Biochemist: Which surface does this minibinder cover on its target, a DUF4347 domain-containing protein from Cyanophyceae?

Target: MTSIAAADAPPAFDAIASNKVSKQLVFIDTAVKDFLFLVRGVYPQIPVVLLYPHRDGVEQITRTLAHRSNIEAIHIVSPGEPGRVQLGGANLTIDSIASYTEPLWQWRRALAPDAEILIYGCRVAIDPAIAAVSVALLNRLHALTGAQVAASSHPTGNAALGGNWELDVSTGEIFTPLAFPPQVRNAYSGILA

Starting binder: MTEENYHKIVKLYLSGKRSDEKVDRLNKYSKYLTDEMLEKVLDGDDDELMEEAIKFAEKEAKK

Predicted complex (target, then binder):
Amino acid sequence: MTSIAAADAPPAFDAIASNKVSKQLVFIDTAVKDFLFLVRGVYPQIPVVLLYPHRDGVEQITRTLAHRSNIEAIHIVSPGEPGRVQLGGANLTIDSIASYTEPLWQWRRALAPDAEILIYGCRVAIDPAIAAVSVALLNRLHALTGAQVAASSHPTGNAALGGNWELDVSTGEIFTPLAFPPQVRNAYSGILA
Amino acid sequence: MTEENYHKIVKLYLSGKRSDEKVDRLNKYSKYLTDEMLEKVLDGDDDELMEEAIKFAEKEAKK
Repeated sequence: MTSIAAADAPPAFDAIASNKVSKQLVFIDTAVKDFLFLVRGVYPQIPVVLLYPHRDGVEQITRTLAHRSNIEAIHIVSPGEPGRVQLGGANLTIDSIASYTEPLWQWRRALAPDAEILIYGCRVAIDPAIAAVSVALLNRLHALTGAQVAASSHPTGNAALGGNWELDVSTGEIFTPLAFPPQVRNAYSGILA
Repeated sequence: MTEENYHKIVKLYLSGKRSDEKVDRLNKYSKYLTDEMLEKVLDGDDDELMEEAIKFAEKEAKK
């Protein structure tokens, strides 16, 4: 867990390459509404890595993790819709996840045995075929990466837009706090759709 | 927009050298600028050039 800075510290973005000792990472897809606000809003000790729209986001995360070990949590902030999370040029769904078996398996090398993956995106944990909560995509991610996985069955983001920041569906108990303090969550003006 | 230019926009935003409003406009309308013009604006320290580029991009967006 990140420590509290003695003074107002800048966001961790510029520290990503130099902060190799952090046990958490935040990945923010640049397609997220007002992503600059969220980059600034991450707790300062947690490195932030961008996922770019023209590259496969699973591969982008995989490359970042290849240089790390004993990661306790990764936070993935991306546009979501029922049963789908957009990761740069990739769309991760129960139907597409099989094509990512090898890169997702490789994440195991970087992740601690008790690692957690927190996915921030609208309704990622809704199965569109049955219009209901389903843990199936998260279970597949858990099986491939070894990490406990959490995601939302609701719109994620600003309450005035019908969102919240609860990651209410998970493969197991989740202990990692959200990557954004309450002040940032309350002030974010968008929805992760 | 190139990965390098996304990175530079984030660094500019976090630096506070320009108002949040101006950087938000540059980001929002960046697709109406070439990557070369964006790089020139982002590598420089010319606030007037940045404003001119943003206004051009906003005008292109209205076409």

Structural biologist: It covers a largely hydrophobic patch, including target helix residues F35, L36, F37 and R40 and loop residues F13, T30, Y52, P53 and R55. The binder's first helix supplies most contacts. All structures and binding effects here are computed predictions, not experimental measurements.

Biochemist: The first round changes the binder's M to Y at position 1 and V to I at position 10. What happens?

Structural biologist: M1, in a loop, grazes target H54; V10, in helix 1, rests against target F13 and L36. Predicted affinity falls sharply. No reliable pose emerges, and neither mutation can be singled out.

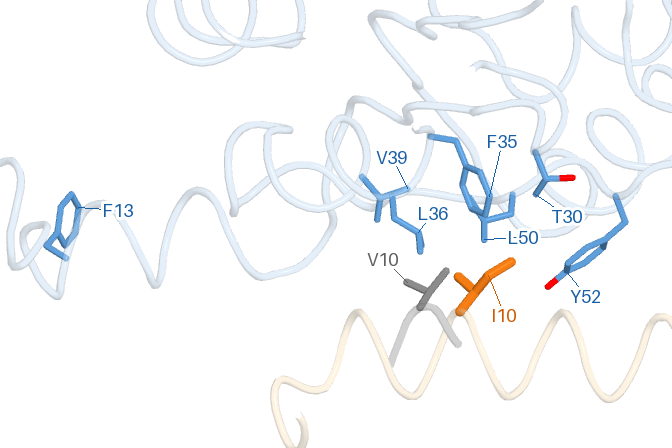
V to I at position 10 near target F13 and L36, with old side chains gray, new ones orange and target residues blue. Here and below, any dashes link polar atoms that lie close in one sampled model; a bond that most other predictions lack is treated as absent in the text.

Biochemist: What about Y to I at position 6, K to R at position 11 and Y to H at position 13?

Structural biologist: Along helix 1, Y6 contacts target T30, F35, Y52 and P53; K11 brushes F13 and D14; Y13 meets L36, F37 and R40, with a backbone hydrogen bond to R40. The variant greatly underperforms in silico. Its placement is uncertain, perhaps because both tyrosine rings are gone.

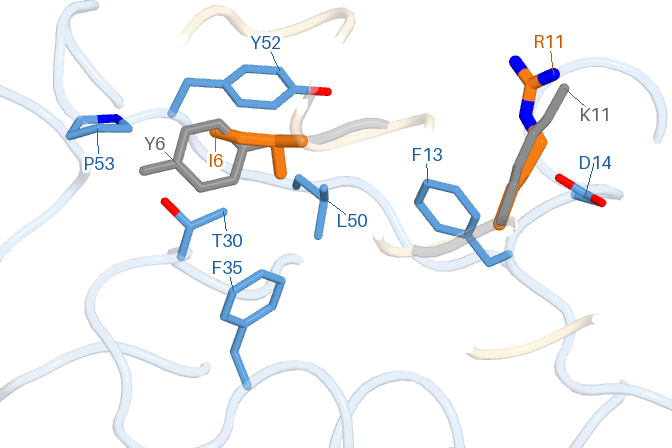
Y to I at position 6 and K to R at position 11, overlaid on the parent pose near target F13 and Y52.

Biochemist: And Y to K at position 6, H to F at position 7 and V to I at position 10?

Structural biologist: H7, beside Y6 in helix 1, shares target F13 with V10. Predicted affinity is far lower, without a dependable pose. Lysine may suit Y6's hydrophobic surroundings poorly, but its effect isn't isolated.

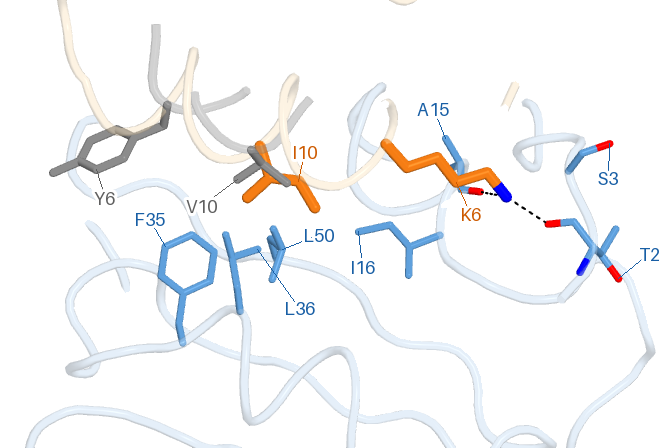
V to I at position 10 and Y to K at position 6, with target F35, L36 and L50.

Biochemist: What does D to R at position 20 do?

Structural biologist: D20, in helix 2, forms a salt bridge with target R40. Predicted affinity rises, making this the parent. R20 lies against R40 despite their like charges, while binder I9 loses its packing on L36 and Y13 its backbone hydrogen bond. Arginines can stack, but these contacts don't clearly explain the gain.

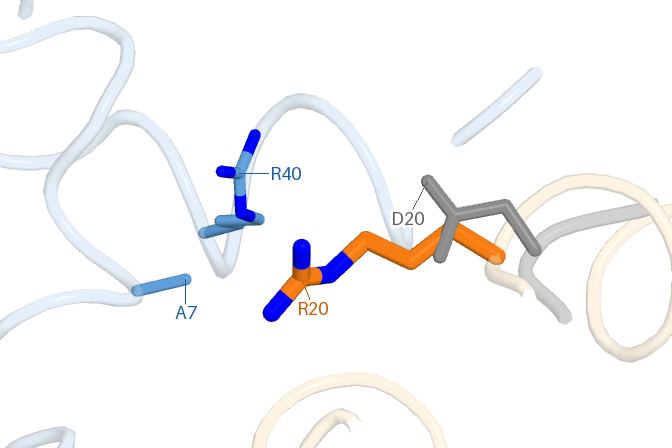
D to R at position 20, with target A7 and R40.

Biochemist: Next, E to D at position 3 and S to N at position 15?

Structural biologist: Both sit in helix 1. E3 touches target Y52 and pairs with R55; S15 has no lasting contact. The combination is predicted to be strongly deleterious. With no trustworthy pose, aspartate's shorter reach is only a possible cause.

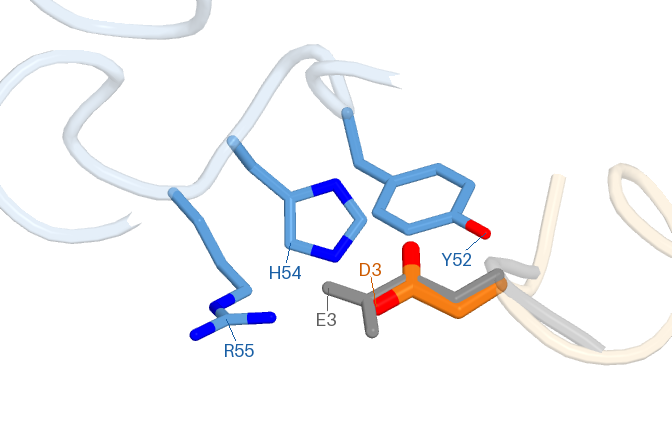
E to D at position 3, overlaid on the parent pose near target Y52 and R55.

Biochemist: And V to A at position 10?

Structural biologist: In this parent, V10 nestles against target F13, F35 and L36. Predicted affinity decreases steeply. Alanine only skims target I16, L36 and L50; binder L14 gains V39, but Y13 loses F37. A methyl group probably underfills this hydrophobic site.

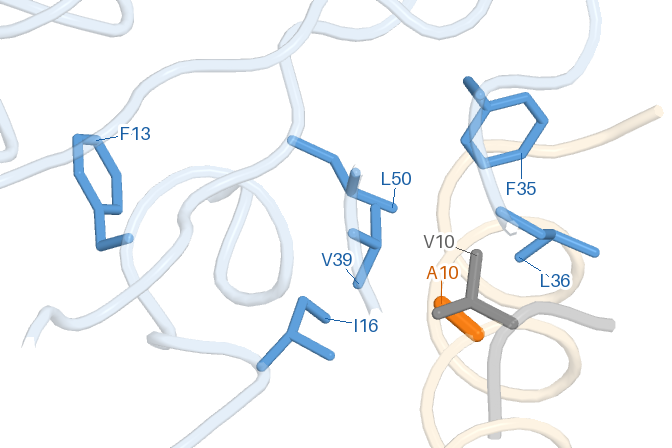
V to A at position 10, among target F13, F35 and L36.

Biochemist: How about L to V at position 14?

Structural biologist: L14, in helix 1, leans on target P11 and R40. Predicted affinity is much lower, and no pose is convincing. Valine may be too short, and its branching near the backbone is less favorable in helices.

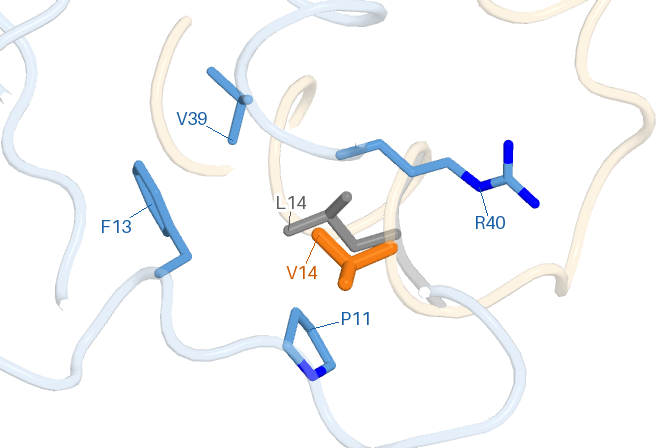
L to V at position 14, overlaid on the parent pose near target P11 and R40.

Biochemist: Then K to R at position 11, Y to I at position 13 and L to W at position 14?

Structural biologist: K11 touches target F13, Y13 covers L36, F37 and R40, and L14 meets P11 and R40. This round underperforms in silico by a wide margin. Its contacts are unresolved; reshaping two neighbors against R40 may spoil the fit.

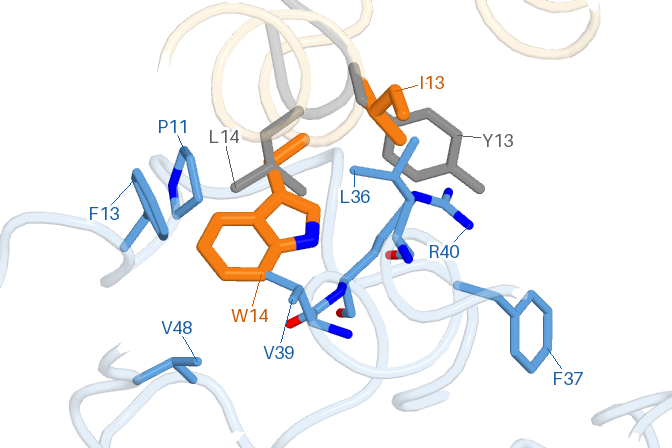
L to W at position 14 and Y to I at position 13, overlaid on the parent pose near target F37 and R40.

Biochemist: What of I to L at position 9, D to N at position 24 and N to S at position 27?

Structural biologist: I9 in helix 1 and D24 in helix 2 graze target L36, while N27, also in helix 2, packs against it. Predicted affinity increases, and all three carry forward. L9 now sits against L36, N24 hydrogen-bonds to target D34, and S27 only brushes F35 and L36. Closer packing or removing a negative charge near D34 could each contribute.

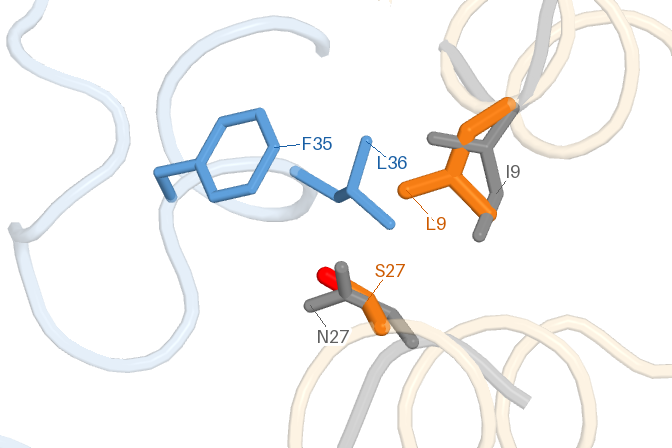
N to S at position 27 and I to L at position 9, with target F35 and L36.

Biochemist: Now Y to I at position 13 and R to W at position 20?

Structural biologist: Both old residues contact target R40, and Y13 also covers L36 and F37. Predicted affinity falls a long way. No credible pose results, possibly because packing around R40 is disrupted.

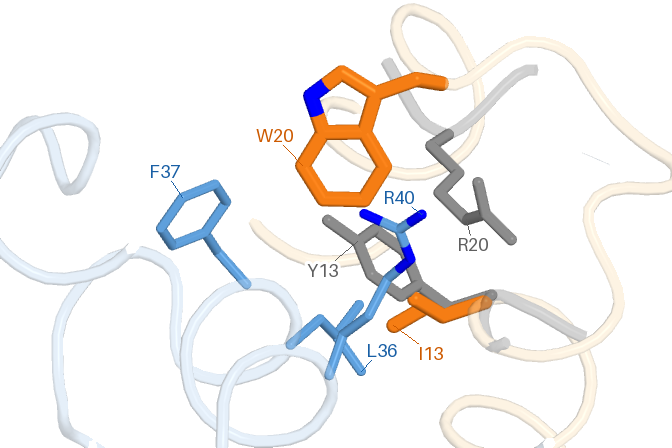
Y to I at position 13 and R to W at position 20, overlaid on the parent pose near target L36, F37 and R40.

Biochemist: And E to L at position 3, L to I at position 14 and V to I at position 23?

Structural biologist: E3 engages target Y52 and R55, L14 meets P11 and R40, and V23 in helix 2 skims L36. The set is predicted to be highly deleterious. Placement is uncertain, though leucine's inability to form E3's salt bridge may contribute.

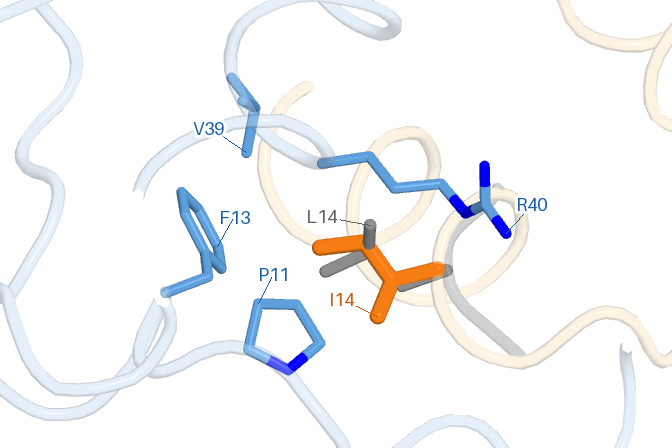
L to I at position 14, overlaid on the parent pose near target P11 and R40.

Biochemist: What about E to W at position 3 and R to F at position 20?

Structural biologist: E3 contacts target Y52 and R55, and R20 contacts R40. Predicted affinity is far lower, with no settled pose. Aromatic rings may substitute poorly for these flexible, charged side chains.

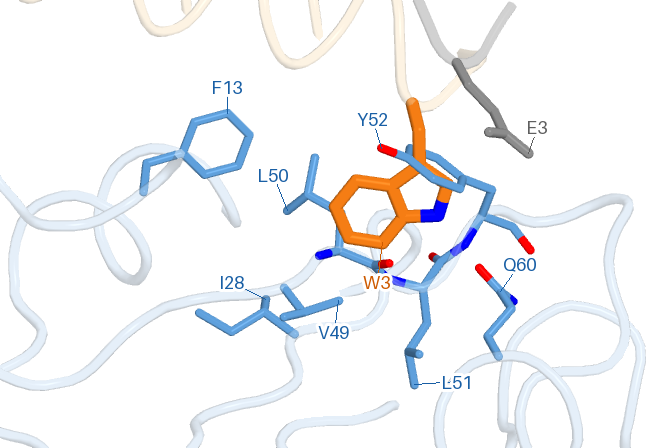
E to W at position 3, overlaid on the parent pose with target F13, L50 and Y52.

Biochemist: And E to D at position 3 alone?

Structural biologist: E3 again lies on target Y52 and bridges to R55. Predicted affinity decreases greatly. D3 keeps both interactions, but binder Y13 loses target F37 and L14 loses P11. Perhaps holding the bridge with a shorter side chain shifts the helix.

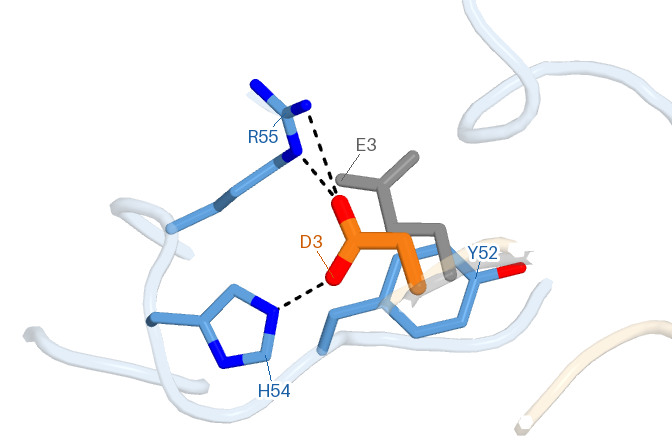
E to D at position 3, with target Y52, H54 and R55.

Biochemist: Next, Y to R at position 6 and H to E at position 7?

Structural biologist: Y6 lies among target T30, F35, Y52 and P53; H7 touches F13 and hydrogen-bonds to Y52. The pair heavily underperforms in silico. It cannot be placed reliably, and lost aromatic packing is one plausible reason.

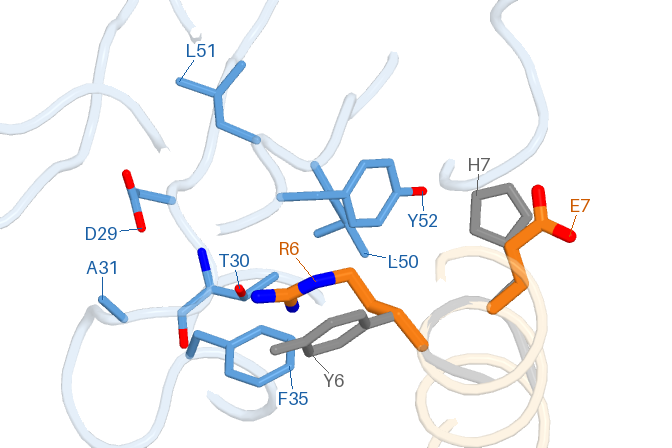
Y to R at position 6 and H to E at position 7, overlaid on the parent pose near target F35 and Y52.

Biochemist: How does R to P at position 20 fare?

Structural biologist: R20 rests alongside target R40. Predicted affinity is lower. Proline hardly reaches R40, so reduced packing may be responsible, and it could also disturb helix 2.

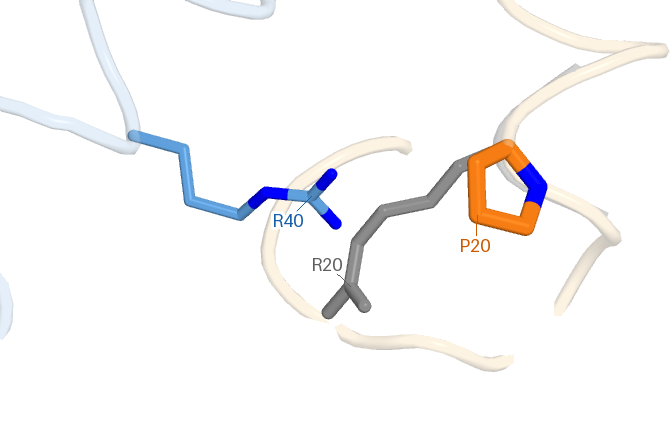
R to P at position 20, with target R40.

Biochemist: And H to D at position 7 with K to R at position 11?

Structural biologist: H7 contacts target F13 and hydrogen-bonds to Y52; K11 has no consistent partner in this parent. The variant outperforms it in silico and becomes the parent. D7 retains both interactions and also packs against Y52, R11 lies on F13, and binder V10 reaches target L50. The added packing probably helps, though credit can't be divided between the mutations.

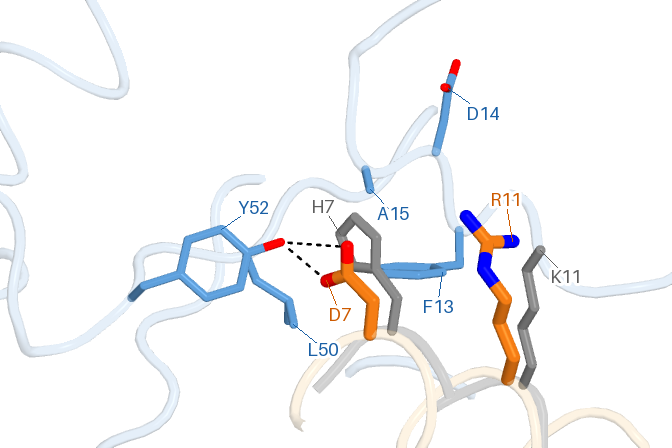
H to D at position 7 and K to R at position 11, with target F13, L50 and Y52.

Biochemist: What about Y to W at position 6, Y to W at position 13 and L to I at position 14?

Structural biologist: Y6 contacts target T30, F35, Y52 and P53, Y13 covers L36, F37 and R40, and L14 now meets V39 and R40. Predicted affinity falls steeply, leaving no clear pose. The tryptophans may be too bulky, or isoleucine may fit poorly.

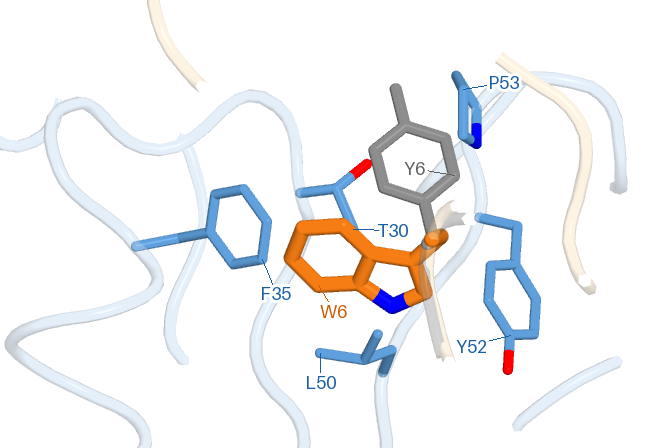
Y to W at position 6, overlaid on the parent pose near target F35, Y52 and P53.

Biochemist: And E to K at position 3, D to E at position 7 and L to G at position 14?

Structural biologist: E3 engages target Y52 and R55, D7 meets F13 and Y52, and L14 touches V39 and R40. This round is predicted to be severely deleterious. The binder adopts a different pose: K3 pairs with target E102 and contacts W105, E7 sits near the like-charged E102, and G14 has no stable contact. Charge reversal near R55 and lost leucine packing may disfavor the original site.

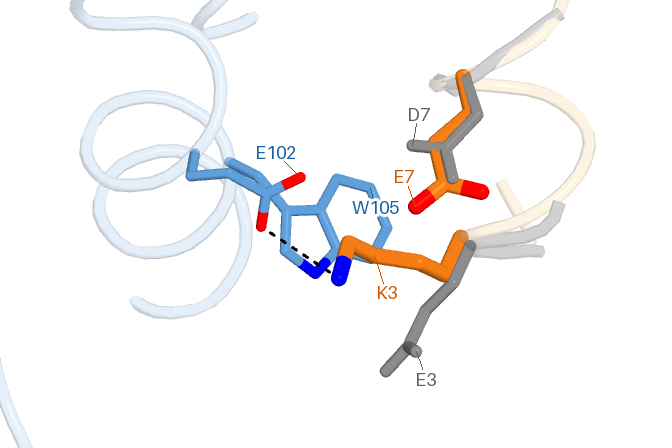
E to K at position 3 and D to E at position 7 near target E102 and W105, with the parent overlaid on the new pose.

Biochemist: Which design is best overall?

Structural biologist: The parent carrying D7, L9, R11, R20, N24 and S27. Its predicted affinity is far higher than the starting binder's, and its interface is modelled with confidence.

Final binder: MTEENYDKLVRLYLSGKRSREKVNRLSKYSKYLTDEMLEKVLDGDDDELMEEAIKFAEKEAKK

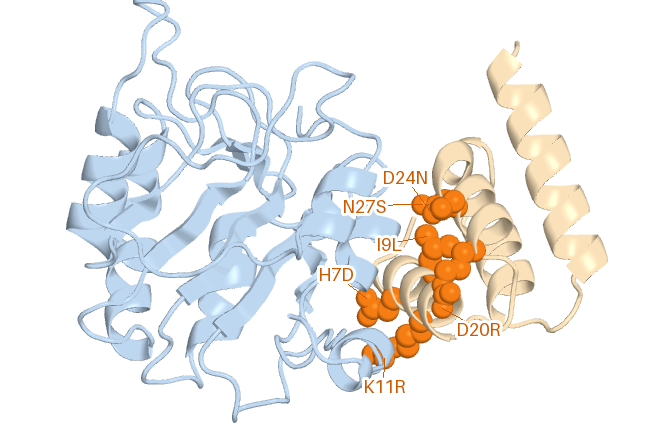
The final complex, with the target pale blue, the binder pale orange and side chains differing from the start as orange spheres.

Biochemist: So what does this target want from a binder?

Structural biologist: The predictions favor a closely fitted face on helix 1: tyrosine at 6 against target F35 and Y52, valine at 10 between F13 and L36, tyrosine at 13 over L36 and F37, and leucine at 14 beside R40. The tyrosines' case rests on contacts and combined mutations. Long charged side chains flank this face, glutamate at 3 for target R55 and arginine at 20 along R40. Binder L9, N24 and S27 are favored as a group, as are D7 and R11.

The predictions argue against shortening positions 3, 10 or 14, against proline at 20 and, less directly, against replacing either tyrosine. Reach and packing appear to matter even where the charges already match.